# Fitting a helical minibinder to a Bacteroidota carrier domain

This site poses a problem of mixed chemistry. The target, a carrier domain-containing protein from Bacteroidota, presents isoleucine and alanine side chains on a helix, surrounded by acidic, basic and hydroxyl-bearing groups. A binder has to cover nonpolar surface while leaving the polar groups with either water or a suitable partner.

Target sequence: MDKNENEIFDLIAAHVADISLDIADGPIIRSSMLSPLGMDSIGRAELIARMLEELSLTASARDFYKANNLGELAMLFANKLKEQ

Starting binder, 92 residues: SLEDYMRQLREDVPKIPKSLERLAKLRPSERKEILRDFREMAIAKGKDLLENGSTEEEAEEILSKMNELLRYARAFLAGKEPENAEEALAEN

Backbone model:
């Protein structure tokens, strides 16, 4: 897998747009936080599962709870890919 | 903080049925995995709160609310309409 952090962020943003129920007006950016984007806690777990499958990662979902925004989430996924 | 996290959970409650309708369209193994991941993330958050000064009672409150959401979600996905869905989600 050779996706970089920017490519991973784009994938995350696409999944967030598909999952979110109450997207506020405005762009989905790296500093965006999941709660203001209308993502509930089950939706957040769905996002993680979709990303793990898309990136073919075997990491645990618990490894991603610390991300405070989409940019941090992308970084965590990118780091996991490098470890594989 | 605990207050911020509990506020987020309260805001999540009215949205959960629509999220579960989405999950119901997935294969049973997929939605089961998502709910398992949700539980694991909640447990990790509870441990993080204990490490950052929250009391054991506060951490247990978060986990209790998350377990109630999981009970509701499992009943919903099994096709058993919980007669007291809002009460179950609100009261534990």
């Amino acid at each position: 897998m050779d996706k970089n952090e920017n490519e991973i962020f784009d994938l995350i943003a696409a999944h967030v747009a598909d999952i979110s129920l109450d997207i506020a007006d405005g762009p989905i950016i790296r500093s965006s936080m999941l709660s203001p984007l209308g993502m509930d806690s089950i939706g957040r777990a769905e996002l993680i599962a979709r990303m793990l499958e898309e990136l073919s990662l075997t990491a645990s979902a618990r490894d991603f709870y610390k991300a405070n925004n989409l940019g941090e989430l992308a970084m965590l996924f990118a780091n996991k890919l490098k470890e594989q | 903080s605990l207050e911020d996290y509990m506020r987020q959970l309260r805001e999540d409650v009215p949205k959960i049925p629509k999220s579960l309708e989405r999950l119901a369209k997935l294969r049973p193994s997929e939605r089961k995995e998502i709910l398992r991941d949700f539980r694991e993330m909640a447990i990790a958050k509870g441990k993080d709160l204990l490490e950052n000064g929250s009391t054991e009672e506060e951490a247990e409150e978060i986990l209790s609310k998350m377990n109630e959401l999981l009970r509701y979600a499992r009943a919903f996905l099994a096709g058993k309409e919980p007669e007291n869905a809002e009460e179950a989600l609100a009261e534990n």

All structures and outcomes here were predicted by computer, and none was tested experimentally. Each mutant was made from, and compared with, the best design up to that point, called the parent. Changes always refer to the binder.

## 1. Asp12Phe + Lys15Phe + Glu21Arg + Phe38Ala

On the binder's first helix, Asp12 hydrogen-bonded to target Ser41, Lys15 lay against target Asp40, and Glu21 had no steady contact. Phe38, on the second helix, touched target Ser41. The mutant scored below the parent and could not be placed reliably. Losing the aspartate's hydrogen bonds is one possible cause among four changes.

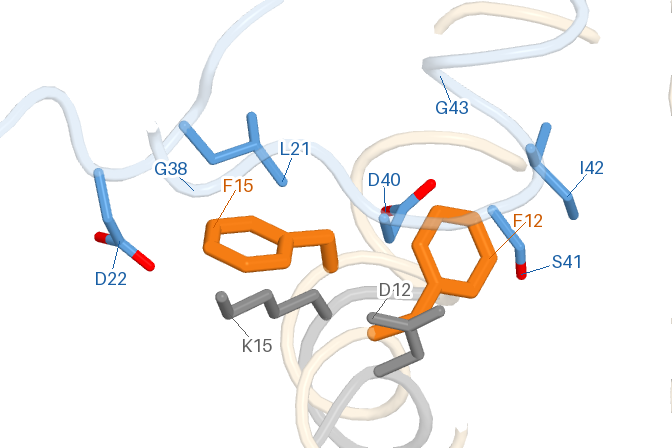
Asp12Phe and Lys15Phe overlaid on the parent's pose near target Asp40 and Ser41, with old side chains gray, new ones orange and target residues blue. In every panel, a dashed line is a polar contact in that particular model; a bond that most other predictions lack is treated as absent in the text.

## 2. Leu20Ser + Leu23Arg + Met41Leu + Lys47Asn

Both leucines rested on target Ile42, while Met41 reached target Ala45, Ile48, Ala61 and Tyr65. Lys47 had no regular partner. This combination scored below the parent, with no dependable docking geometry. Making both leucines polar may have uncovered the isoleucine.

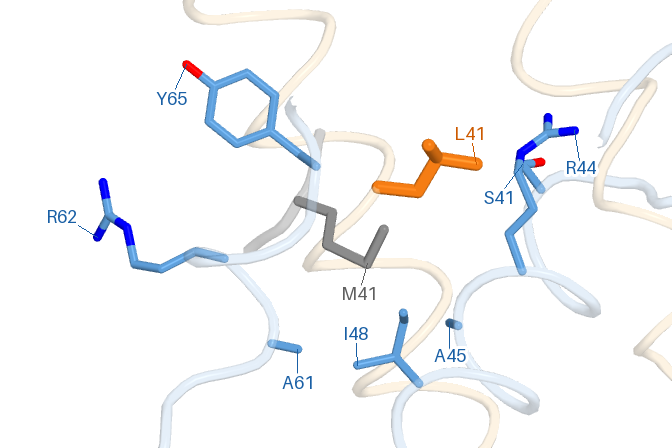
Met41Leu on the parent's pose, near target Ala45, Ile48, Ala61 and Tyr65.

## 3. Asp12Phe + Ile16Phe + Tyr72Trp

Asp12 bonded to target Ser41, and Ile16 touched target Asp40 and Ile42. Tyr72, on the third helix, made no lasting contact. The result scored below the parent, and its placement was uncertain. Two aromatic rings a turn apart may have crowded the interface.

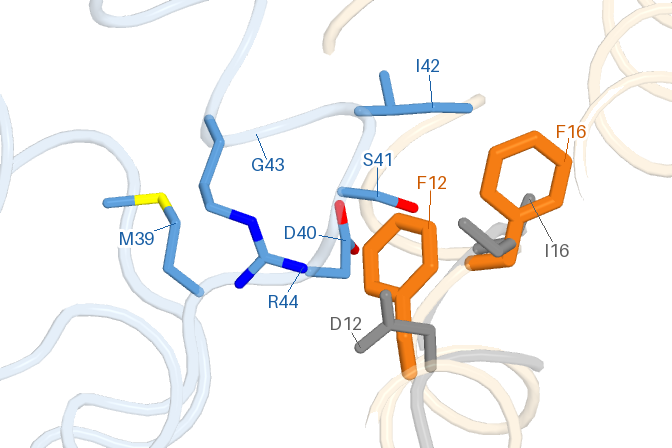
Asp12Phe and Ile16Phe on the parent's pose, beside target Asp40, Ser41 and Ile42.

## 4. Leu23Arg

Leu23 helped cover target Ile42. With arginine there, the design scored below the parent. No clear arrangement emerged, but this isolated change suggests that a charged side chain substitutes poorly for leucine's nonpolar contact.

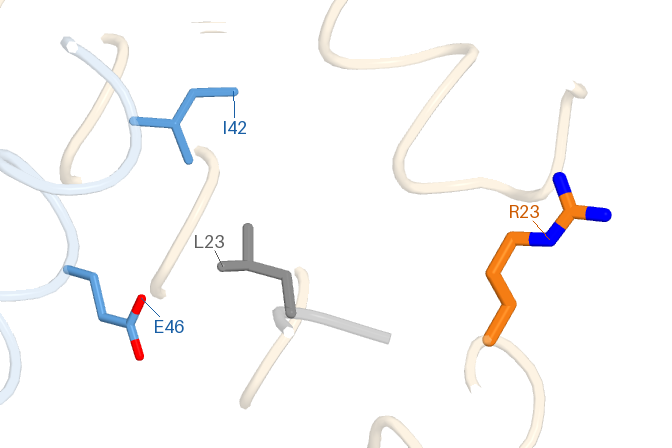
Leu23Arg on the parent's pose, with target Ile42 and Glu46.

## 5. Ser19Glu

Ser19 hydrogen-bonded to target Asp40 and touched target Ile42. The mutant scored below the parent and lacked a trustworthy pose. Glutamate is longer and normally cannot donate a hydrogen bond, so it probably replaced a favorable pairing with repulsion between acids.

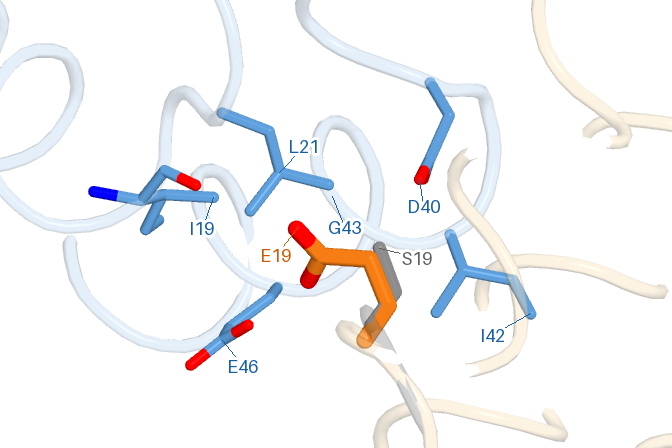
Ser19Glu on the parent's pose, among target Asp40, Ile42 and Glu46.

## 6. Ile34Ser + Met41Trp

Ile34 lay across target Ala45 and Glu46, and Met41 covered the patch around target Ile48. The pair scored below the parent, leaving the new contacts unresolved. Serine may have offered too little nonpolar surface, or tryptophan too much bulk.

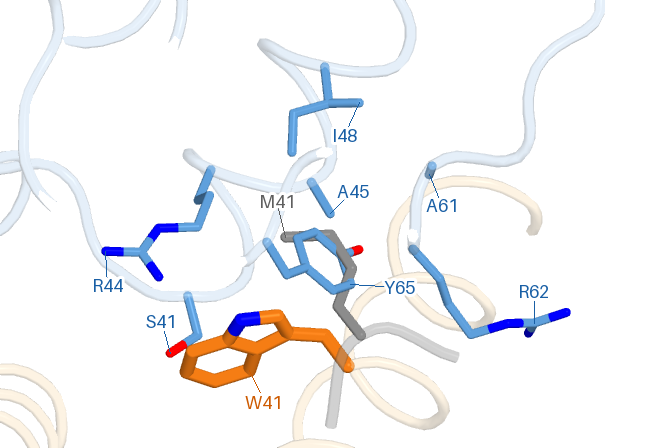
Met41Trp with target Ala45, Ile48, Ala61 and Tyr65.

## 7. Asp12Phe + Lys15Phe + Ala44Arg

Asp12 and Lys15 both met target Asp40, while Ala44 sat against target Tyr65. This mutant scored below the parent and had no well-defined orientation. It shared Asp12Phe with mutants 1 and 3, which casts suspicion on that change without isolating it.

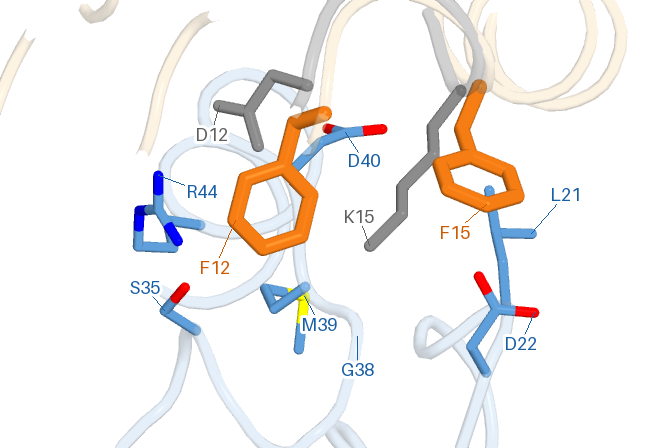
Asp12Phe and Lys15Phe on the parent's pose, near target Gly38, Met39 and Asp40.

## 8. Ser19Glu + Glu40Gln

Ser19 and Glu40 hydrogen-bonded to target Asp40 and Ser60, respectively. Changing both gave a design that scored below the parent and docked ambiguously. Ser19Glu had been unfavorable alone, so little can be inferred about the glutamine.

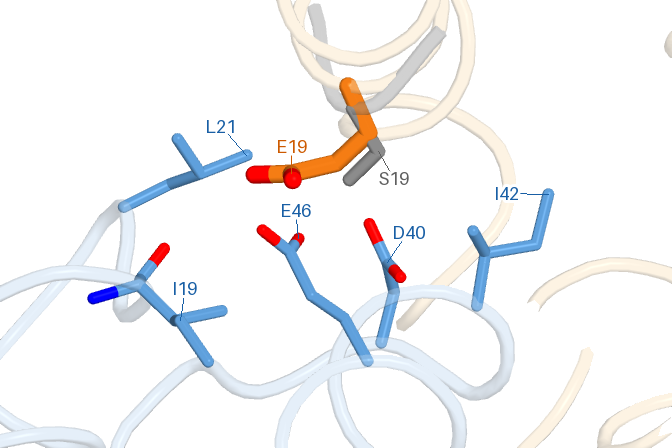
Ser19Glu on the parent's pose, beside target Asp40 and Ile42.

## 9. Leu23His + Leu35Gln + Lys45Tyr

Leu23 contacted target Ile42, Lys45 grazed target Tyr65, and Leu35 had no consistent target partner. The mutant scored below the parent, without a reliable model of the complex. As in mutant 4, a more polar residue at position 23 may have contributed.

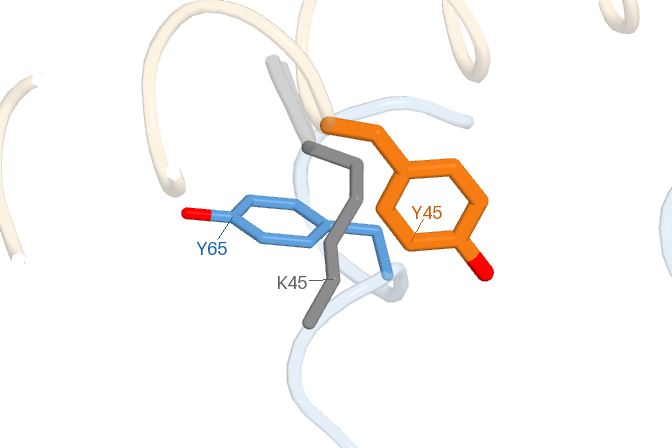
Lys45Tyr on the parent's pose, next to target Tyr65.

## 10. Arg22Lys + Ile34Tyr + Ala44Lys

Arg22 formed a salt bridge with target Glu46 and hydrogen bonds to the backbone of target Asp18 and Ile19. Ile34 touched target Ala45 and Glu46, and Ala44 touched target Tyr65. Together the changes scored below the parent, and the fit remained uncertain. Lysine keeps arginine's charge but not its broad array of donors, which may have mattered, as may the added bulk elsewhere.

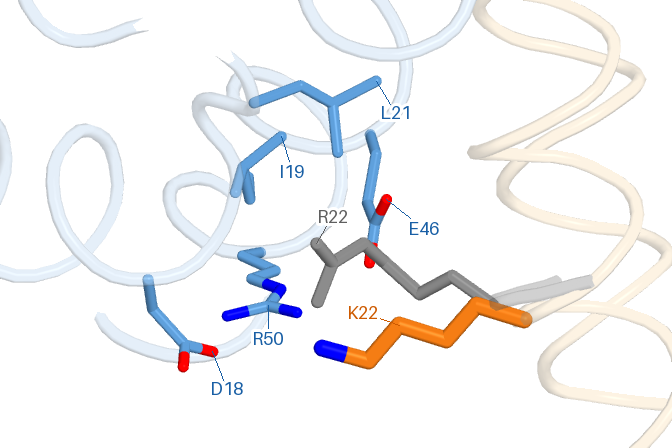
Arg22Lys on the parent's pose, with target Asp18, Ile19 and Glu46.

## 11. Asp12Ser + Met41Ser

Binder Asp12 bonded to target Ser41, and binder Met41 spanned target Ile48 and Ala61. The double mutant scored below the parent and found no convincing position. Serine was plausibly too short to preserve one or both interactions.

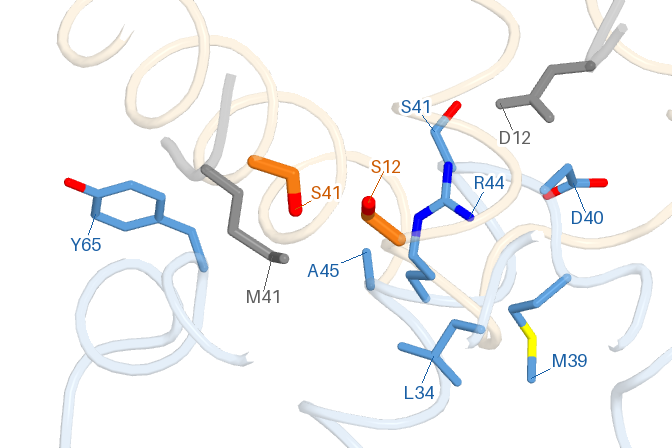
Met41Ser and Asp12Ser on the parent's pose, near target Asp40, Ser41, Ala45 and Tyr65.

## 12. Ile16Thr

Ile16 leaned on target Asp40 and Ile42. The threonine version scored below the parent, and its contacts could not be assigned. Both residues branch at the beta carbon, so isoleucine's greater size and nonpolar character probably made the difference.

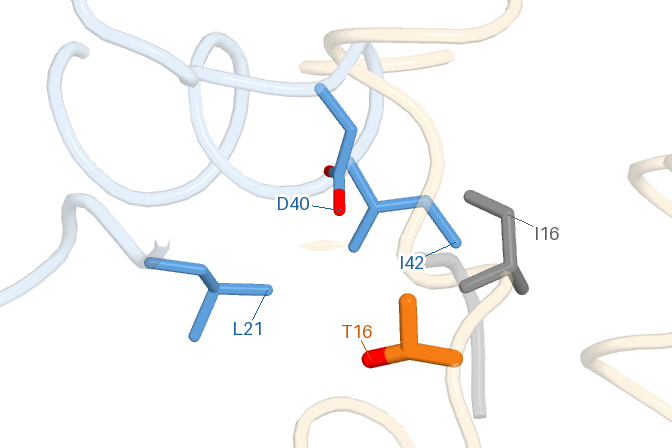
Ile16Thr on the parent's pose, with target Leu21, Asp40 and Ile42.

## 13. Gln8Ser

Gln8 only brushed target Ser35 and Arg44. The mutant scored about level with the parent and was not carried forward. Serine made no steady contact, suggesting that the glutamine had contributed little here.

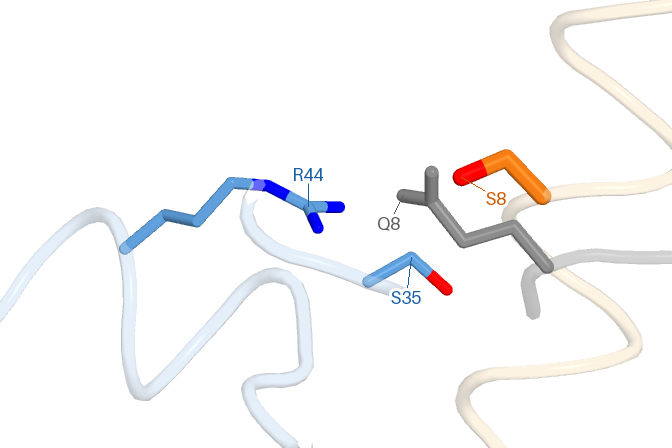
Gln8Ser with target Ser35 and Arg44.

## 14. Asp37Asn

Asp37, on the second helix, rested against target Ala61. This mutant scored above the parent and replaced it. Asn37 touched both Ala45 and Ala61 of the target. Binder Glu33 also gained contact with target Ala49, and binder Glu40 a hydrogen bond to the backbone of target Ala61. A neutral amide is cheaper to remove from water than a carboxylate, which likely suited this alanine-rich surface.

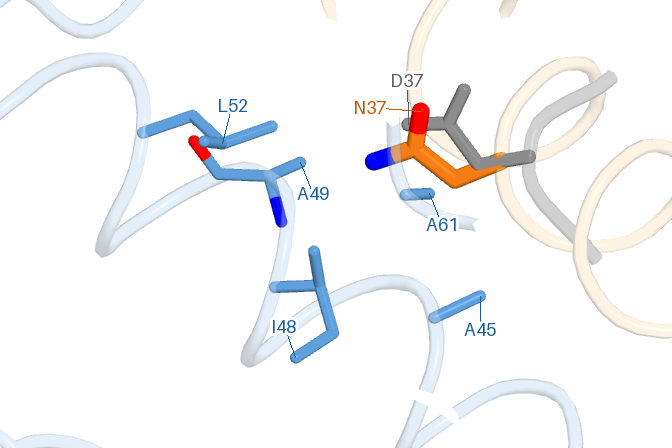
Asp37Asn among target Ala45, Ile48, Ala49 and Ala61.

## 15. Phe38Val + Lys47Glu

In the new parent, Phe38 met target Ser41 and Ile42, whereas Lys47 had no stable partner. The pair scored far above the parent, and both changes were kept. Val38 retained the isoleucine contact and Glu47 formed a salt bridge with target Arg62, although binder Lys18 left target Leu21. The charge reversal, a better fit of the smaller valine, or both could explain the gain.

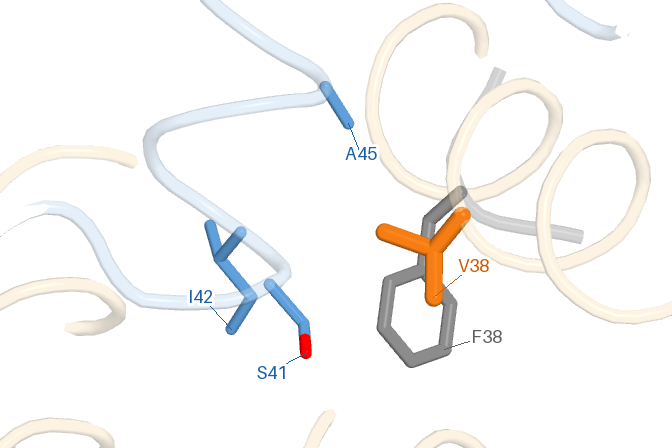
Phe38Val beside target Ser41, Ile42 and Ala45.

## 16. Glu33Arg + Ala44Gly + Lys65Glu

Glu33 touched target Ala49, and Ala44 lay against target Arg62 and Tyr65. Binder Lys65 had no steady target contact. Scoring above the parent, this mutant took its place.

Arg33 kept the alanine contact, while Gly44 only skimmed its neighbors. Binder Lys18 regained target Leu21 and binder Glu40 settled against target Ala61 and Arg62, but binder Met41 lost target Tyr65. These mixed shifts do not clearly explain the improvement.

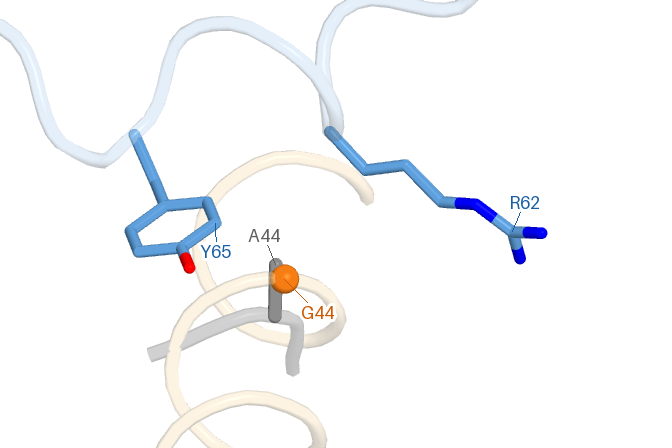
Ala44Gly with target Arg62 and Tyr65.

## 17. Arg33Glu + Gly44Ala + Met66Tyr + Leu69Ile

Two changes reversed earlier ones, at Arg33 beside target Ala49 and at Gly44 near target Arg62 and Tyr65. Met66 and Leu69, on the third helix, only just reached target Ser41. The mutant scored above the parent, and all four changes were carried forward.

Ala44 recovered its contacts and Glu33 stayed on target Ala49. Tyr66 remained marginal, and Ile69 had no lasting contact. Binder Val38 lost packing against target Ala45, as did binder Glu40 against target Ala61 and Arg62. Since positions 33 and 44 changed in opposite directions in successive gains, neither can be credited.

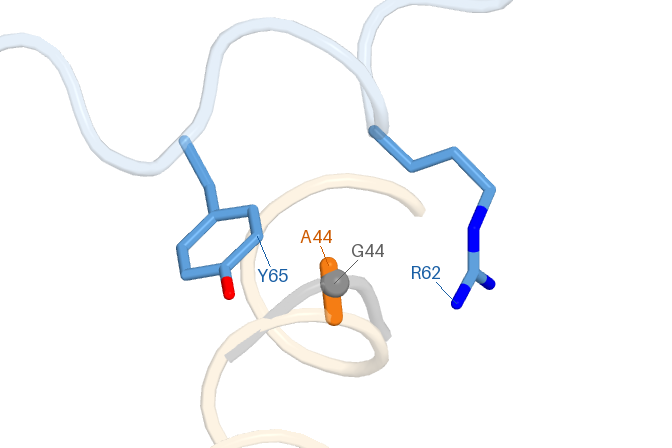
Gly44Ala with target Arg62 and Tyr65.

## 18. Arg22Val

Arg22 now formed salt bridges with target Asp18 and Glu46 and bonded to the backbone of the former, despite lying near target Arg50. The mutant scored far below the parent. Valine scarcely reached target Glu46. Binder Lys18 moved from target Leu21 to target Asp22, and binder Glu33 lost target Ala49. A new hydrogen bond from binder Tyr66 to target Ser41 apparently could not offset the missing arginine network.

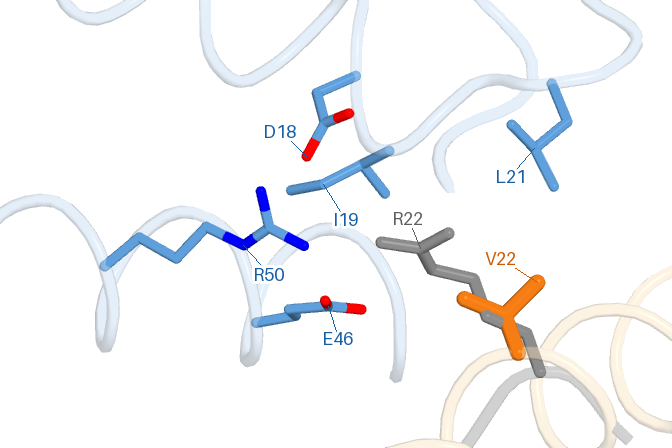
Arg22Val among target Asp18, Ile19, Glu46 and Arg50.

## 19. Ser19Thr + Met41Glu + Tyr72Trp

Ser19 bonded to target Asp40, Met41 covered target Ile48, Ala61 and Tyr65, and Tyr72 had no regular contact. This set scored far below the parent. Thr19 kept the hydrogen bond and Trp72 remained uninvolved, but Glu41 traded the nonpolar patch for a salt bridge with target Arg44. Binder Asp12 lost its bond to the side chain of target Ser41, and binder Ile16 lost target Ile42. The new charge at position 41 is a likely cause, though it was not tested alone.

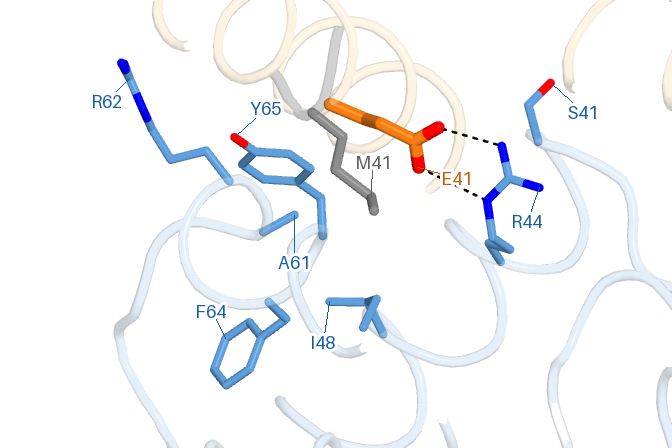
Met41Glu with target Arg44, Ile48, Ala61 and Tyr65.

## What this target wants from a binder

Mutant 17 was the best design overall. It scored far above the start, had a confidently predicted interface, and carried Asp37Asn + Phe38Val + Lys47Glu + Lys65Glu + Met66Tyr + Leu69Ile.

Final sequence: SLEDYMRQLREDVPKIPKSLERLAKLRPSERKEILRNVREMAIAKGEDLLENGSTEEEAEEILSEYNEILRYARAFLAGKEPENAEEALAEN

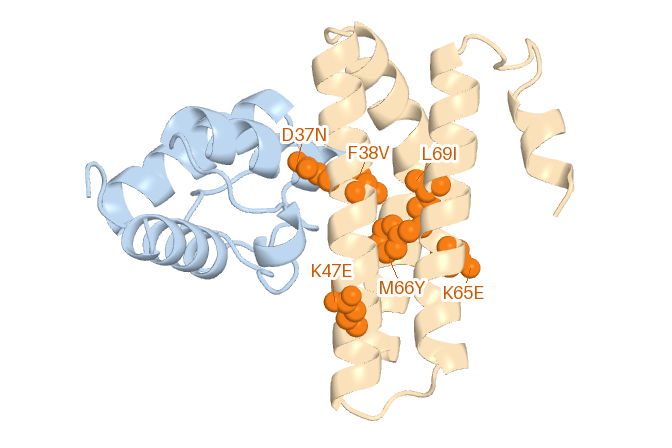
The final complex, with the target pale blue, the binder pale orange and side chains that differ from the start as orange spheres.

The predictions favor a nonpolar center supplied by two binder helices. Ile16, Leu20, Leu23 and Val38 surrounded target Ile42, Ile34 covered target Ala45, and Met41 reached target Ile48, Ala61 and Tyr65. At binder position 37 they favor asparagine over aspartate, and in the final model its contacts included a hydrogen bond to the backbone of target Ala45.

Around that center, they favor matched polar partners: Asp12 for target Ser41, the small donor Ser19 for target Asp40, and the long, positive Arg22 for target Asp18 and Glu46. An acid at position 47 facing target Arg62 also appears suitable, though its effect was never separated from that of Val38.

The clearest things to avoid, each tested alone, are threonine at 16, glutamate at 19, valine at 22 and arginine at 23. Combined changes also argue, less firmly, against aromatic bulk at 12 and 16 and against a charge at 41, even when that charge finds a salt bridge.